# Design review: a nanobody against a Savagea IDEAL-domain protein

A lone arginine stands out in the target site reviewed here: it is the only basic residue, and the only one in a loop, on a surface made mostly of acidic helices. The target is an IDEAL domain-containing protein from Savagea, and the binder is a nanobody.

Target sequence: MENKYFYKQLPTTAQRQFQEETNQLLSDIYTDLFLQSVHQEQTIARIERLIDQALDDRDVEAFQQYSELLGTLEKE

Starting binder sequence: QVQLVESGGGLVQPGGRLRLSCAASGFRYRIHIMQWYRQSPGTERELVAAIYGRSGRPDYGDSVKGRFTISRDNAKTTVYLEMNSLKPEDTATYYCSADRAVNEYWGRGTQVTVSS

Predicted structure:
């Protein structure tokens, strides 16, 4: 568990600027994590559509390939 | 916890009707295939009916085609098997099965007995 660095009290103007920069960094980080999560969900959804198509087409080989790929993606 | 719970089995006379239900719970992701199997003592487990994918296309074993109908609810978490014109040969334990990716899940089964 990494140790956190404690900030010391800063002058009022510098304290406000530091807080604003910190809030922007946190917002950027949350945005990046959200986009990564959405991308993974979109990939899963696309593979699910391919599985559905393979089932409708009775394409056993495609169904097996996409099911295995999905199983790999769903493992941690 | 993934669970499949069958219900609706029972004793019925030949020519009768039953409706089986299979409720799926605990799935985090969409189920690709839901199926009904049956097994009589001393025999191999037999595929009875399946319902596939988003389209809900059904398939049936030859021995039940025209007599049984598989369906599912709009939420796609409960599958049904309507059994009409039941025969003594339909006597079996009926099992619900669900497939997601490479994983296969089974219920405990419900008994159907067709006897005069």
């Amino acid at each position: 568990m990494e140790n956190k660095y404690f900030y010391k009290q800063l002058p009022t103007t510098a304290q406000r600027q530091f807080q604003e920069e910190t809030n922007q960094l946190l917002s950027d980080i949350y945005t990046d994590l959200f986009l990564q999560s959405v991308h993974q969900e979109q990939t899963i959804a696309r593979i699910e559509r391919l599985i559905d198509q393979a089932l409708d087409d009775r394409d056993v080989e495609a169904f097996q390939q996409y099911s295995e790929l999905l199983g790999t993606l769903e493992k941690e | 916890q993934v669970q499949l719970v069958e219900s609706g089995g029972g004793l019925v006379q030949p020519g009768g009707r039953l409706r089986l239900s299979c409720a799926a719970s605990g799935f985090r992701y969409r189920i690709h295939i839901m199926q009904w199997y049956r097994q009589s003592p001393g025999t191999e487990r037999e595929l009875v009916a399946a319902i596939y994918g988003r389209s809900g296309r059904p398939d049936y074993g030859d021995s039940v085609k025209g007599r049984f109908t598989i369906s599912r609810d709009n939420a796609k978490t409960t599958v049904y098997l309507e059994m009409n014109s039941l025969k003594p040969e339909d006597t079996a334990t009926y099992y619900c099965s669900a497939d997601r990716a490479v994983n296969e899940y089974w219920g405990r089964g419900t008994q159907v007995t067709v006897s005069s």

The arginine is target R58. Around it lie the acids E41, E48, D52, D56, E68 and E74, with greasy patches at I44, I51, L55, F63 and L70. Structures and outcomes alike are computed, not measured, so real binding may differ from these predictions.

Residues are numbered sequentially along each chain. The model cannot place the starting binder reliably, so its contacts are unknown. It is the first current lead.

## 1. Y52I, R57E, D59N and R100N

Three of these binder mutations fall in CDR2 and R100N falls in CDR3. None of the old residues has a contact that can be trusted. The variant ranks lower than the current lead, which stays. The new side chains have no dependable contacts either. Two arginines are lost, one of them to an acid, and this probably suits an acidic target poorly, though the four effects cannot be separated.

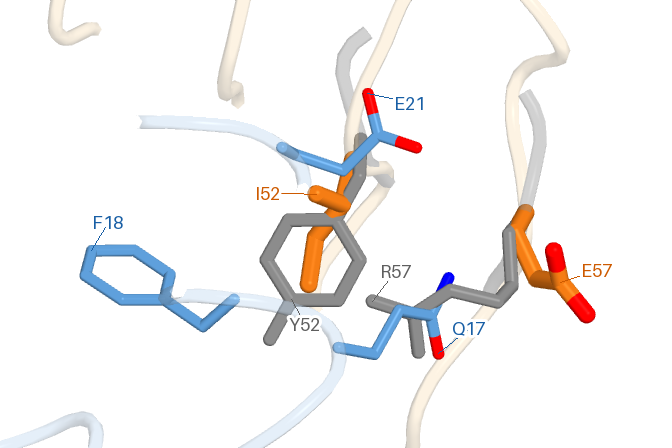
Close-up of Y52I and R57E, old side chains gray and new ones orange, with the old binder laid onto the new pose and target residues Q17, F18 and E21 in blue. In every panel, a dashed line is a polar contact in that particular model; the discussion ignores those that don't recur across predictions.

## 2. D59N

This variant makes a single change in CDR2, swapping an acid for its neutral, similarly sized amide. What D59 touches in the current lead is not known. The calculation disfavors the mutation, and the lead is kept. N59 cannot be placed reliably either. One possible reason is that asparagine lacks the negative charge that could attract a base such as target R58.

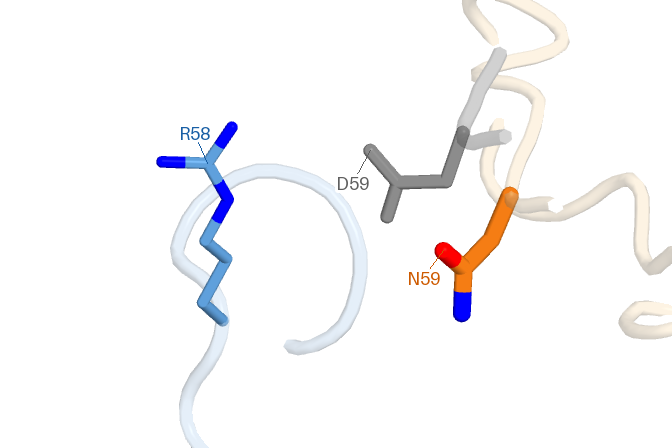
Close-up of D59N with target residue R58.

## 3. R30S, Y52V, G53A and R57Y

R30 sits in CDR1 and the other three positions in CDR2, all without established contacts. Together the mutations trade two arginines and a tyrosine for smaller or uncharged side chains, while a new tyrosine arrives at 57. This variant is predicted to be harmless, ranking about level with the current lead, which is not replaced. The pose remains uncertain, so nothing at the interface explains the result.

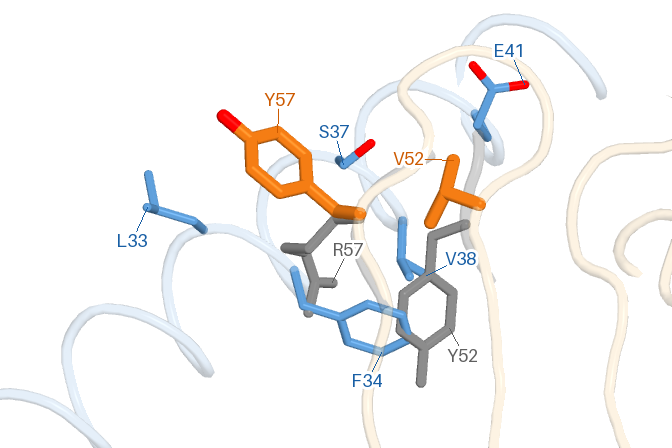
Close-up of R57Y and Y52V, with the old binder laid onto the new pose and target residues L33, F34, S37, V38 and E41.

## 4. Y52F, G53S, R54H and R100L

CDR2 changes at three neighboring positions, and in CDR3 a leucine replaces R100. Again, the old residues have no known partners. The combination is predicted to be harmful, so the current lead stands. No trustworthy contacts appear. The loss of positive charge at 100 may contribute, since leucine cannot pair with an acid, but the other three mutations could matter as much.

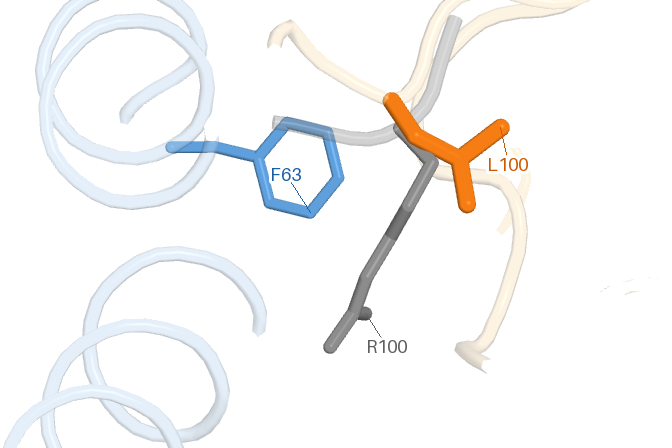
Close-up of R100L, with the old binder laid onto the new pose and target residue F63.

## 5. I33L and R54V

I33L, in CDR1, exchanges one greasy side chain for another of the same size. R54V, in CDR2, removes a charge. Neither old residue has an assigned contact. The variant ranks lower, and the current lead carries on. With the new pose also unreliable, the contacts offer no explanation, and the two mutations are not separated.

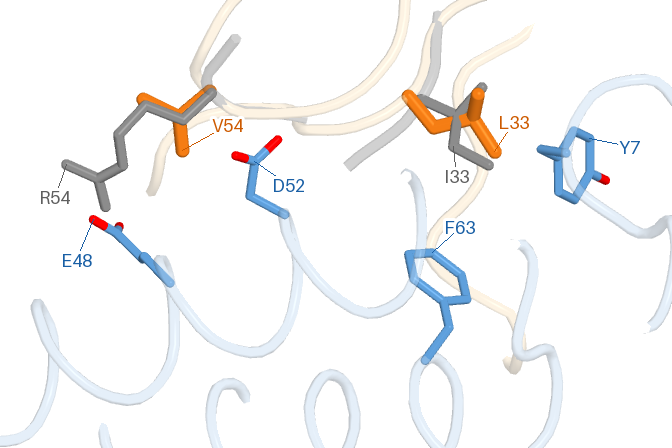
Close-up of R54V and I33L, with the old binder laid onto the new pose and target residues Y7, E48, D52 and F63.

## 6. Y29R and V102A

Y29R puts a positive charge in CDR1, and V102A trims a side chain in CDR3. Both old residues lack known contacts. The calculation favors this variant by a large margin, and it becomes the current lead. The model now settles on a pose: R29 forms salt bridges with target E41 and E74, while A102 rests against S67 and E68. Opposite charges probably account for part of the gain, though the pair of mutations shares the credit.

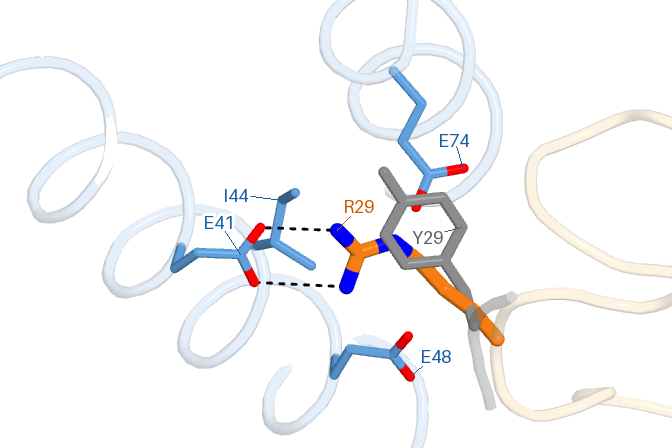
Close-up of Y29R with target residues E41, I44, E48 and E74.

## 7. R29Y and H32N

Both mutations are in CDR1. In the current lead, R29 bridges target E41 and E74, while H32 hydrogen-bonds E48 and lies against E48 and I51. The variant is predicted to be strongly harmful, and the lead is retained. The reliable pose disappears, taking both sets of contacts with it. Tyrosine has no positive charge to offer the two glutamates, and asparagine lacks histidine's aromatic ring; either loss could be to blame.

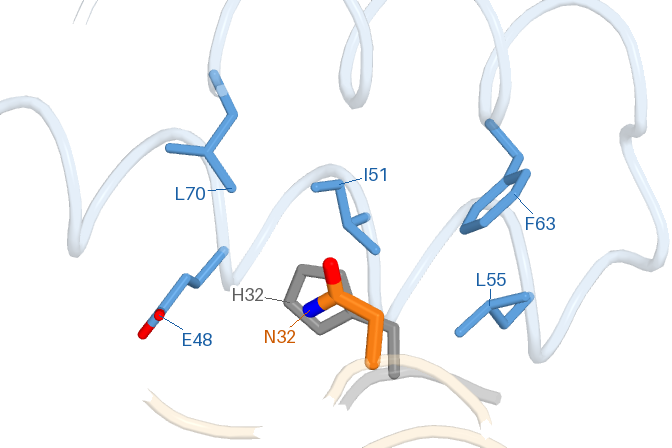
Close-up of H32N with target residues E48, I51, L55, F63 and L70.

## 8. D99I

In CDR3, D99 only grazes target F63. Replacing it with isoleucine makes essentially no difference to the ranking, and the current lead stays as it is. I99 also does no more than skim F63. Elsewhere, H32 loses its hydrogen bond to E48 and its packing there, yet the ranking holds. Position 99 probably sits too far toward the edge for its side chain to count for much.

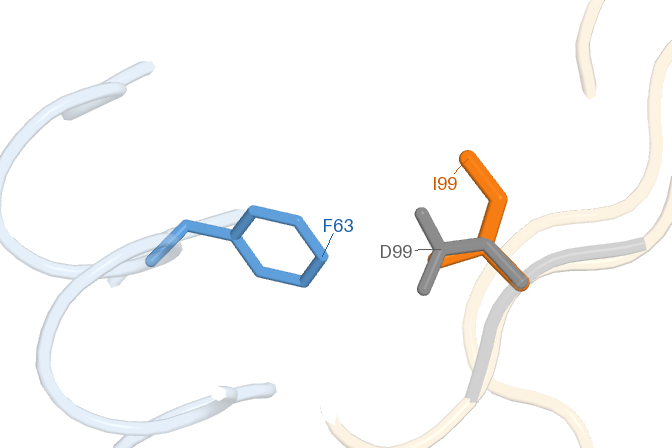
Close-up of D99I with target residue F63.

## 9. S55R, R57V, R100A and A101L

In the current lead, S55 hydrogen-bonds target D56. The side chain of R57 hydrogen-bonds the backbone of L55 and lies against R58, a like charge. R100 bridges E48 and E74, and A101 touches L70. Changing all four is heavily disfavored by the calculation, so the lead does not move. No reliable contact survives at these positions. Alanine at 100 cannot pair with two glutamates, which is a likely part of the cost, but not one that is isolated here.

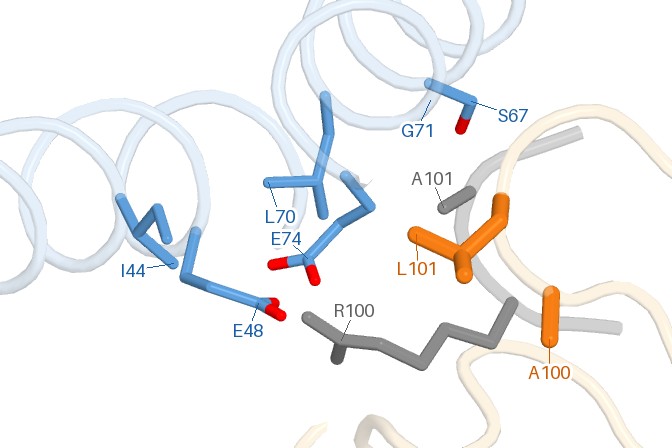
Close-up of A101L and R100A with target residues I44, E48, S67, L70, G71 and E74.

## 10. R29S, R30L, Y52T and S55N

R29 bridges target E41 and E74, and its neighbor R30 bridges E48 and D52. In CDR2, Y52 leans on L55 and S55 hydrogen-bonds D56. With all four replaced, the variant ranks far lower, and the current lead remains. The model loses its reliable pose. Removing two arginines that face four acids is a plausible main cause, although the CDR2 mutations may add to it.

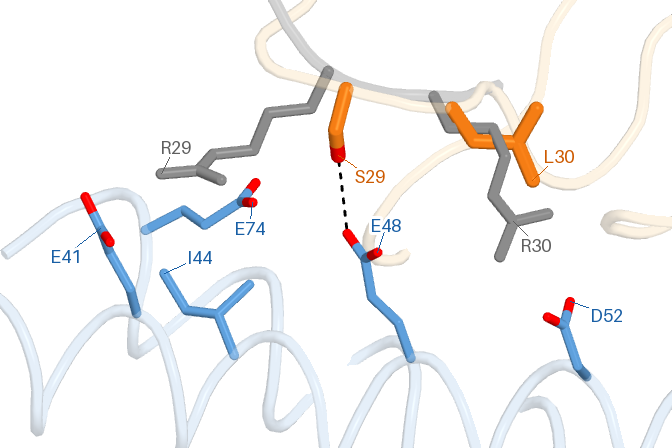
Close-up of R29S and R30L with target residues E41, I44, E48, D52 and E74.

## 11. R54L, R57Y, P58T and D99I

The backbone of R54 hydrogen-bonds target D52. R57 reaches the backbone of L55 but crowds R58, P58 has no lasting contact, and D99 skims F63. This combination is predicted to be helpful and becomes the current lead. L54 keeps the backbone hydrogen bond, and Y57 now hydrogen-bonds R58 and lies against it. T58 and I99 gain nothing visible, and R30 gives up its bridge to E48. Relief from two like charges at 57 is a reasonable explanation, but the mutations are not separated.

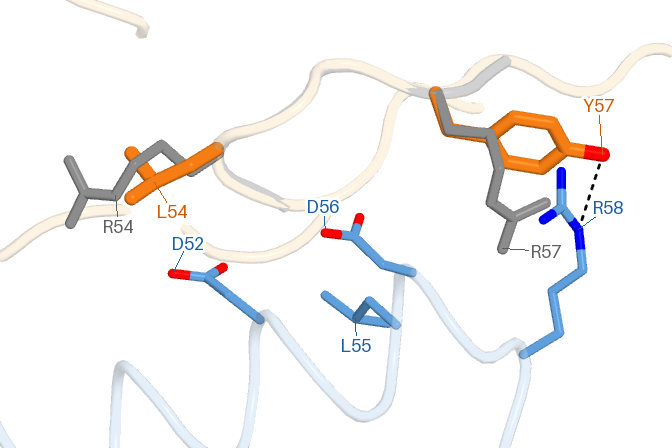
Close-up of R57Y and R54L with target residues D52, L55, D56 and R58.

## 12. R30L and S55R

R30 bridges target D52, and S55 hydrogen-bonds D56. The double change is predicted to be severely harmful, leaving the current lead in place. L30 finds no lasting partner. R55 does bridge D56, H32 gains contact with F63, and D59 pairs with R58, yet these additions do not rescue the ranking. Leucine's lack of charge opposite D52 may weigh heavily, but the larger side chain at 55 could also be at fault.

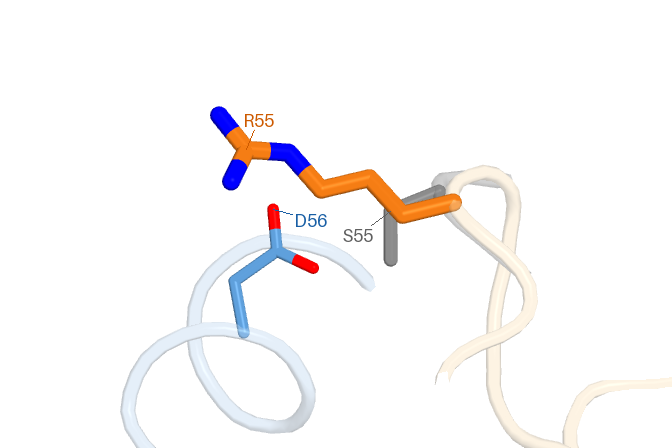
Close-up of S55R with target residue D56.

## 13. L54W

L54 meets target D52 through its backbone. Substituting tryptophan, a much bulkier side chain, ranks lower, and the current lead holds. The backbone hydrogen bond to D52 persists, but H32 loses its hydrogen bond to E48. Because this is the only mutation, the cost belongs to it. Tryptophan's size is the probable reason.

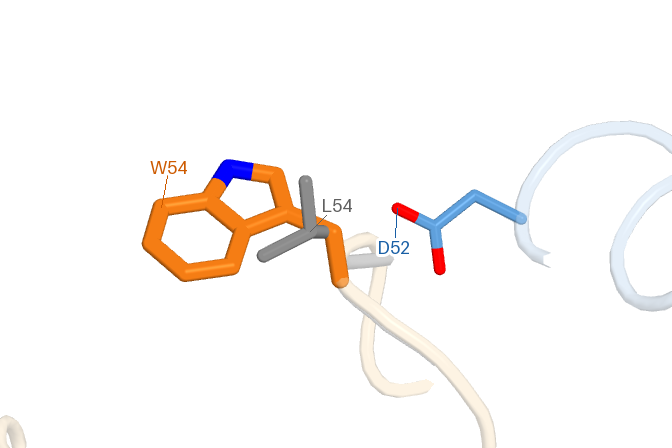
Close-up of L54W with target residue D52.

## 14. A102G

A102 rests its small side chain against target S67 and E68. Glycine in its place is predicted to be harmless, with a ranking about equal to that of the current lead, which stays. G102 merely brushes S67. The lost contact is small to begin with, which probably explains why so little changes.

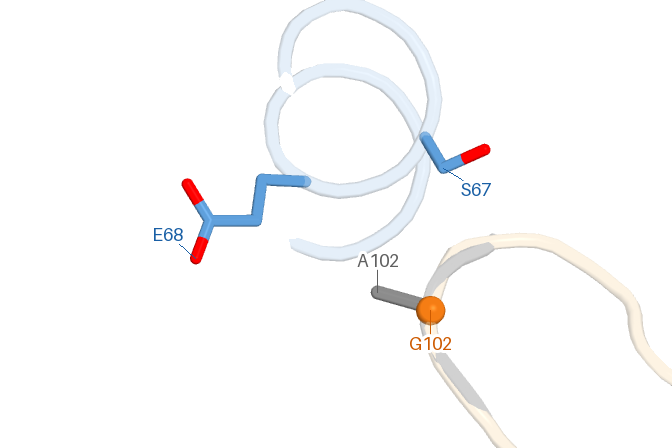
Close-up of A102G with target residues S67 and E68.

## 15. R29S

This variant changes R29 alone, the residue that bridges target E41 and E74. The calculation disfavors it, and the current lead is kept. S29 makes only slight contact with E48, although R30 gains a salt bridge to that same glutamate. Serine is short and uncharged, so it likely cannot replace arginine's attraction to the acids.

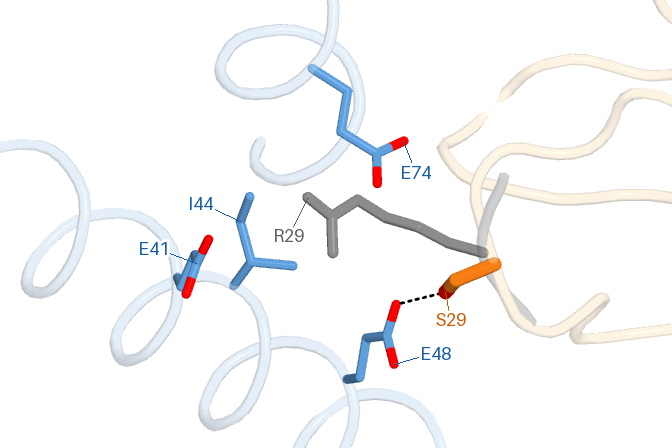
Close-up of R29S with target residues E41, I44, E48 and E74.

## 16. G53K and S55G

G53 lies lightly near target D52 and L55, and S55 hydrogen-bonds D56. The pair of mutations ranks far lower, so the current lead is unchanged. K53 bridges D56 and contacts D52 and L55, and R30 gains a bridge to E48. In exchange, G55 touches nothing lasting, I33 leaves L55, and L54 loses its backbone hydrogen bond to D52. Lysine's bulk may disturb its neighbors, more than offsetting the added charge.

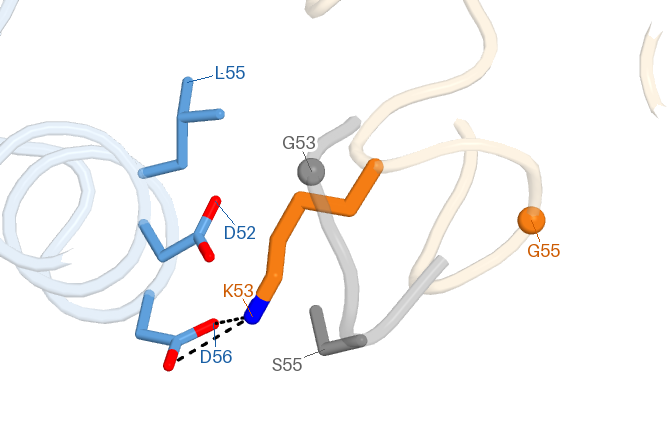
Close-up of G53K and S55G with target residues D52, L55 and D56.

## 17. I31P

I31 sits in CDR1 without a lasting target contact. Proline here is predicted to be helpful, and the variant takes over as the current lead. P31 touches nothing itself, so any benefit must be indirect. Nearby, R28 now bridges target E41, R29 exchanges E74 for E48, and H32 meets F63 while losing its hydrogen bond to E48. The extra charge pairing fits the gain but does not prove its cause.

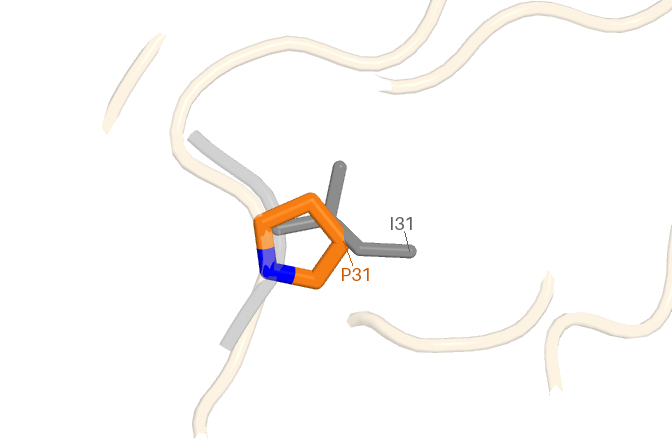
Close-up of I31P, with no target residue close enough to be drawn.

## 18. R28K, R29Y, Y57L and A102G

R28 bridges target E41; R29 bridges E41 and E48 and covers I44. The side chain of Y57 hydrogen-bonds the backbone of L55 and lies against L55 and R58, while A102 touches S67 and E68. The variant ranks lower, and the current lead survives. K28 and G102 keep only slight contacts, with E41 and S67. Y29 hydrogen-bonds E41, L57 shifts to D56, Y52 reaches L55 and D59 pairs with R58. Losing the charge at 29 probably hurts, but the mutations are bundled.

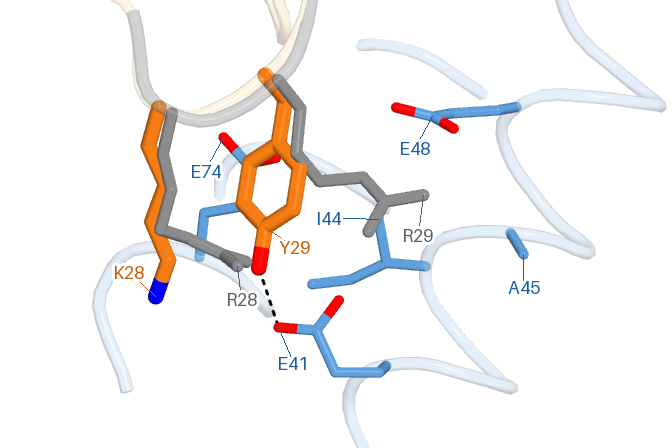
Close-up of R29Y and R28K with target residues E41, I44, A45, E48 and E74.

## The overall best

The variant carrying I31P is the overall best, and ranks far above the starting design. Its modelled interface is confident.

Final binder sequence: QVQLVESGGGLVQPGGRLRLSCAASGFRRRPHIMQWYRQSPGTERELVAAIYGLSGYTDYGDSVKGRFTISRDNAKTTVYLEMNSLKPEDTATYYCSAIRAANEYWGRGTQVTVSS

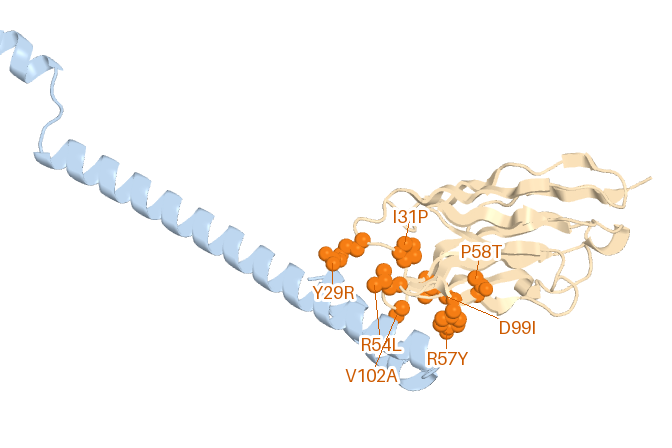
The whole final complex, target pale blue and binder pale orange, with side chains that differ from the start as orange spheres.

## What this target wants from a binder

The predictions favor positive charge opposite the acidic helices. Arginine at binder position 29 has the clearest support, since serine alone ranks lower there and tyrosine appears only in lower-ranked combinations. R30 and R100 face acids too. Most combinations that replace R30, and all that replace R100, rank lower, but neither is tested alone. R28 is best kept on similar, thinner evidence.

In CDR2, position 55 appears to want a small polar side chain: serine reaches D56, while arginine, asparagine and glycine all occur in much lower-ranked combinations. Position 57 suits tyrosine, which can engage L55 and R58 without repelling the latter. Position 54 works through its backbone and accepts leucine, but not bulky tryptophan. Keeping glycine at 53 is prudent, and so is keeping the acid at D59, whose loss alone is disfavored.

H32 and I33 supply contacts with the greasy patch around I51, L55 and F63, and should be changed cautiously. Proline at 31 is favored despite touching nothing. Position 102 needs only something small, and 99 tolerates either aspartate or isoleucine. Above all, the predictions warn against giving up CDR1 arginines, or assuming that one new salt bridge will repay contacts lost nearby.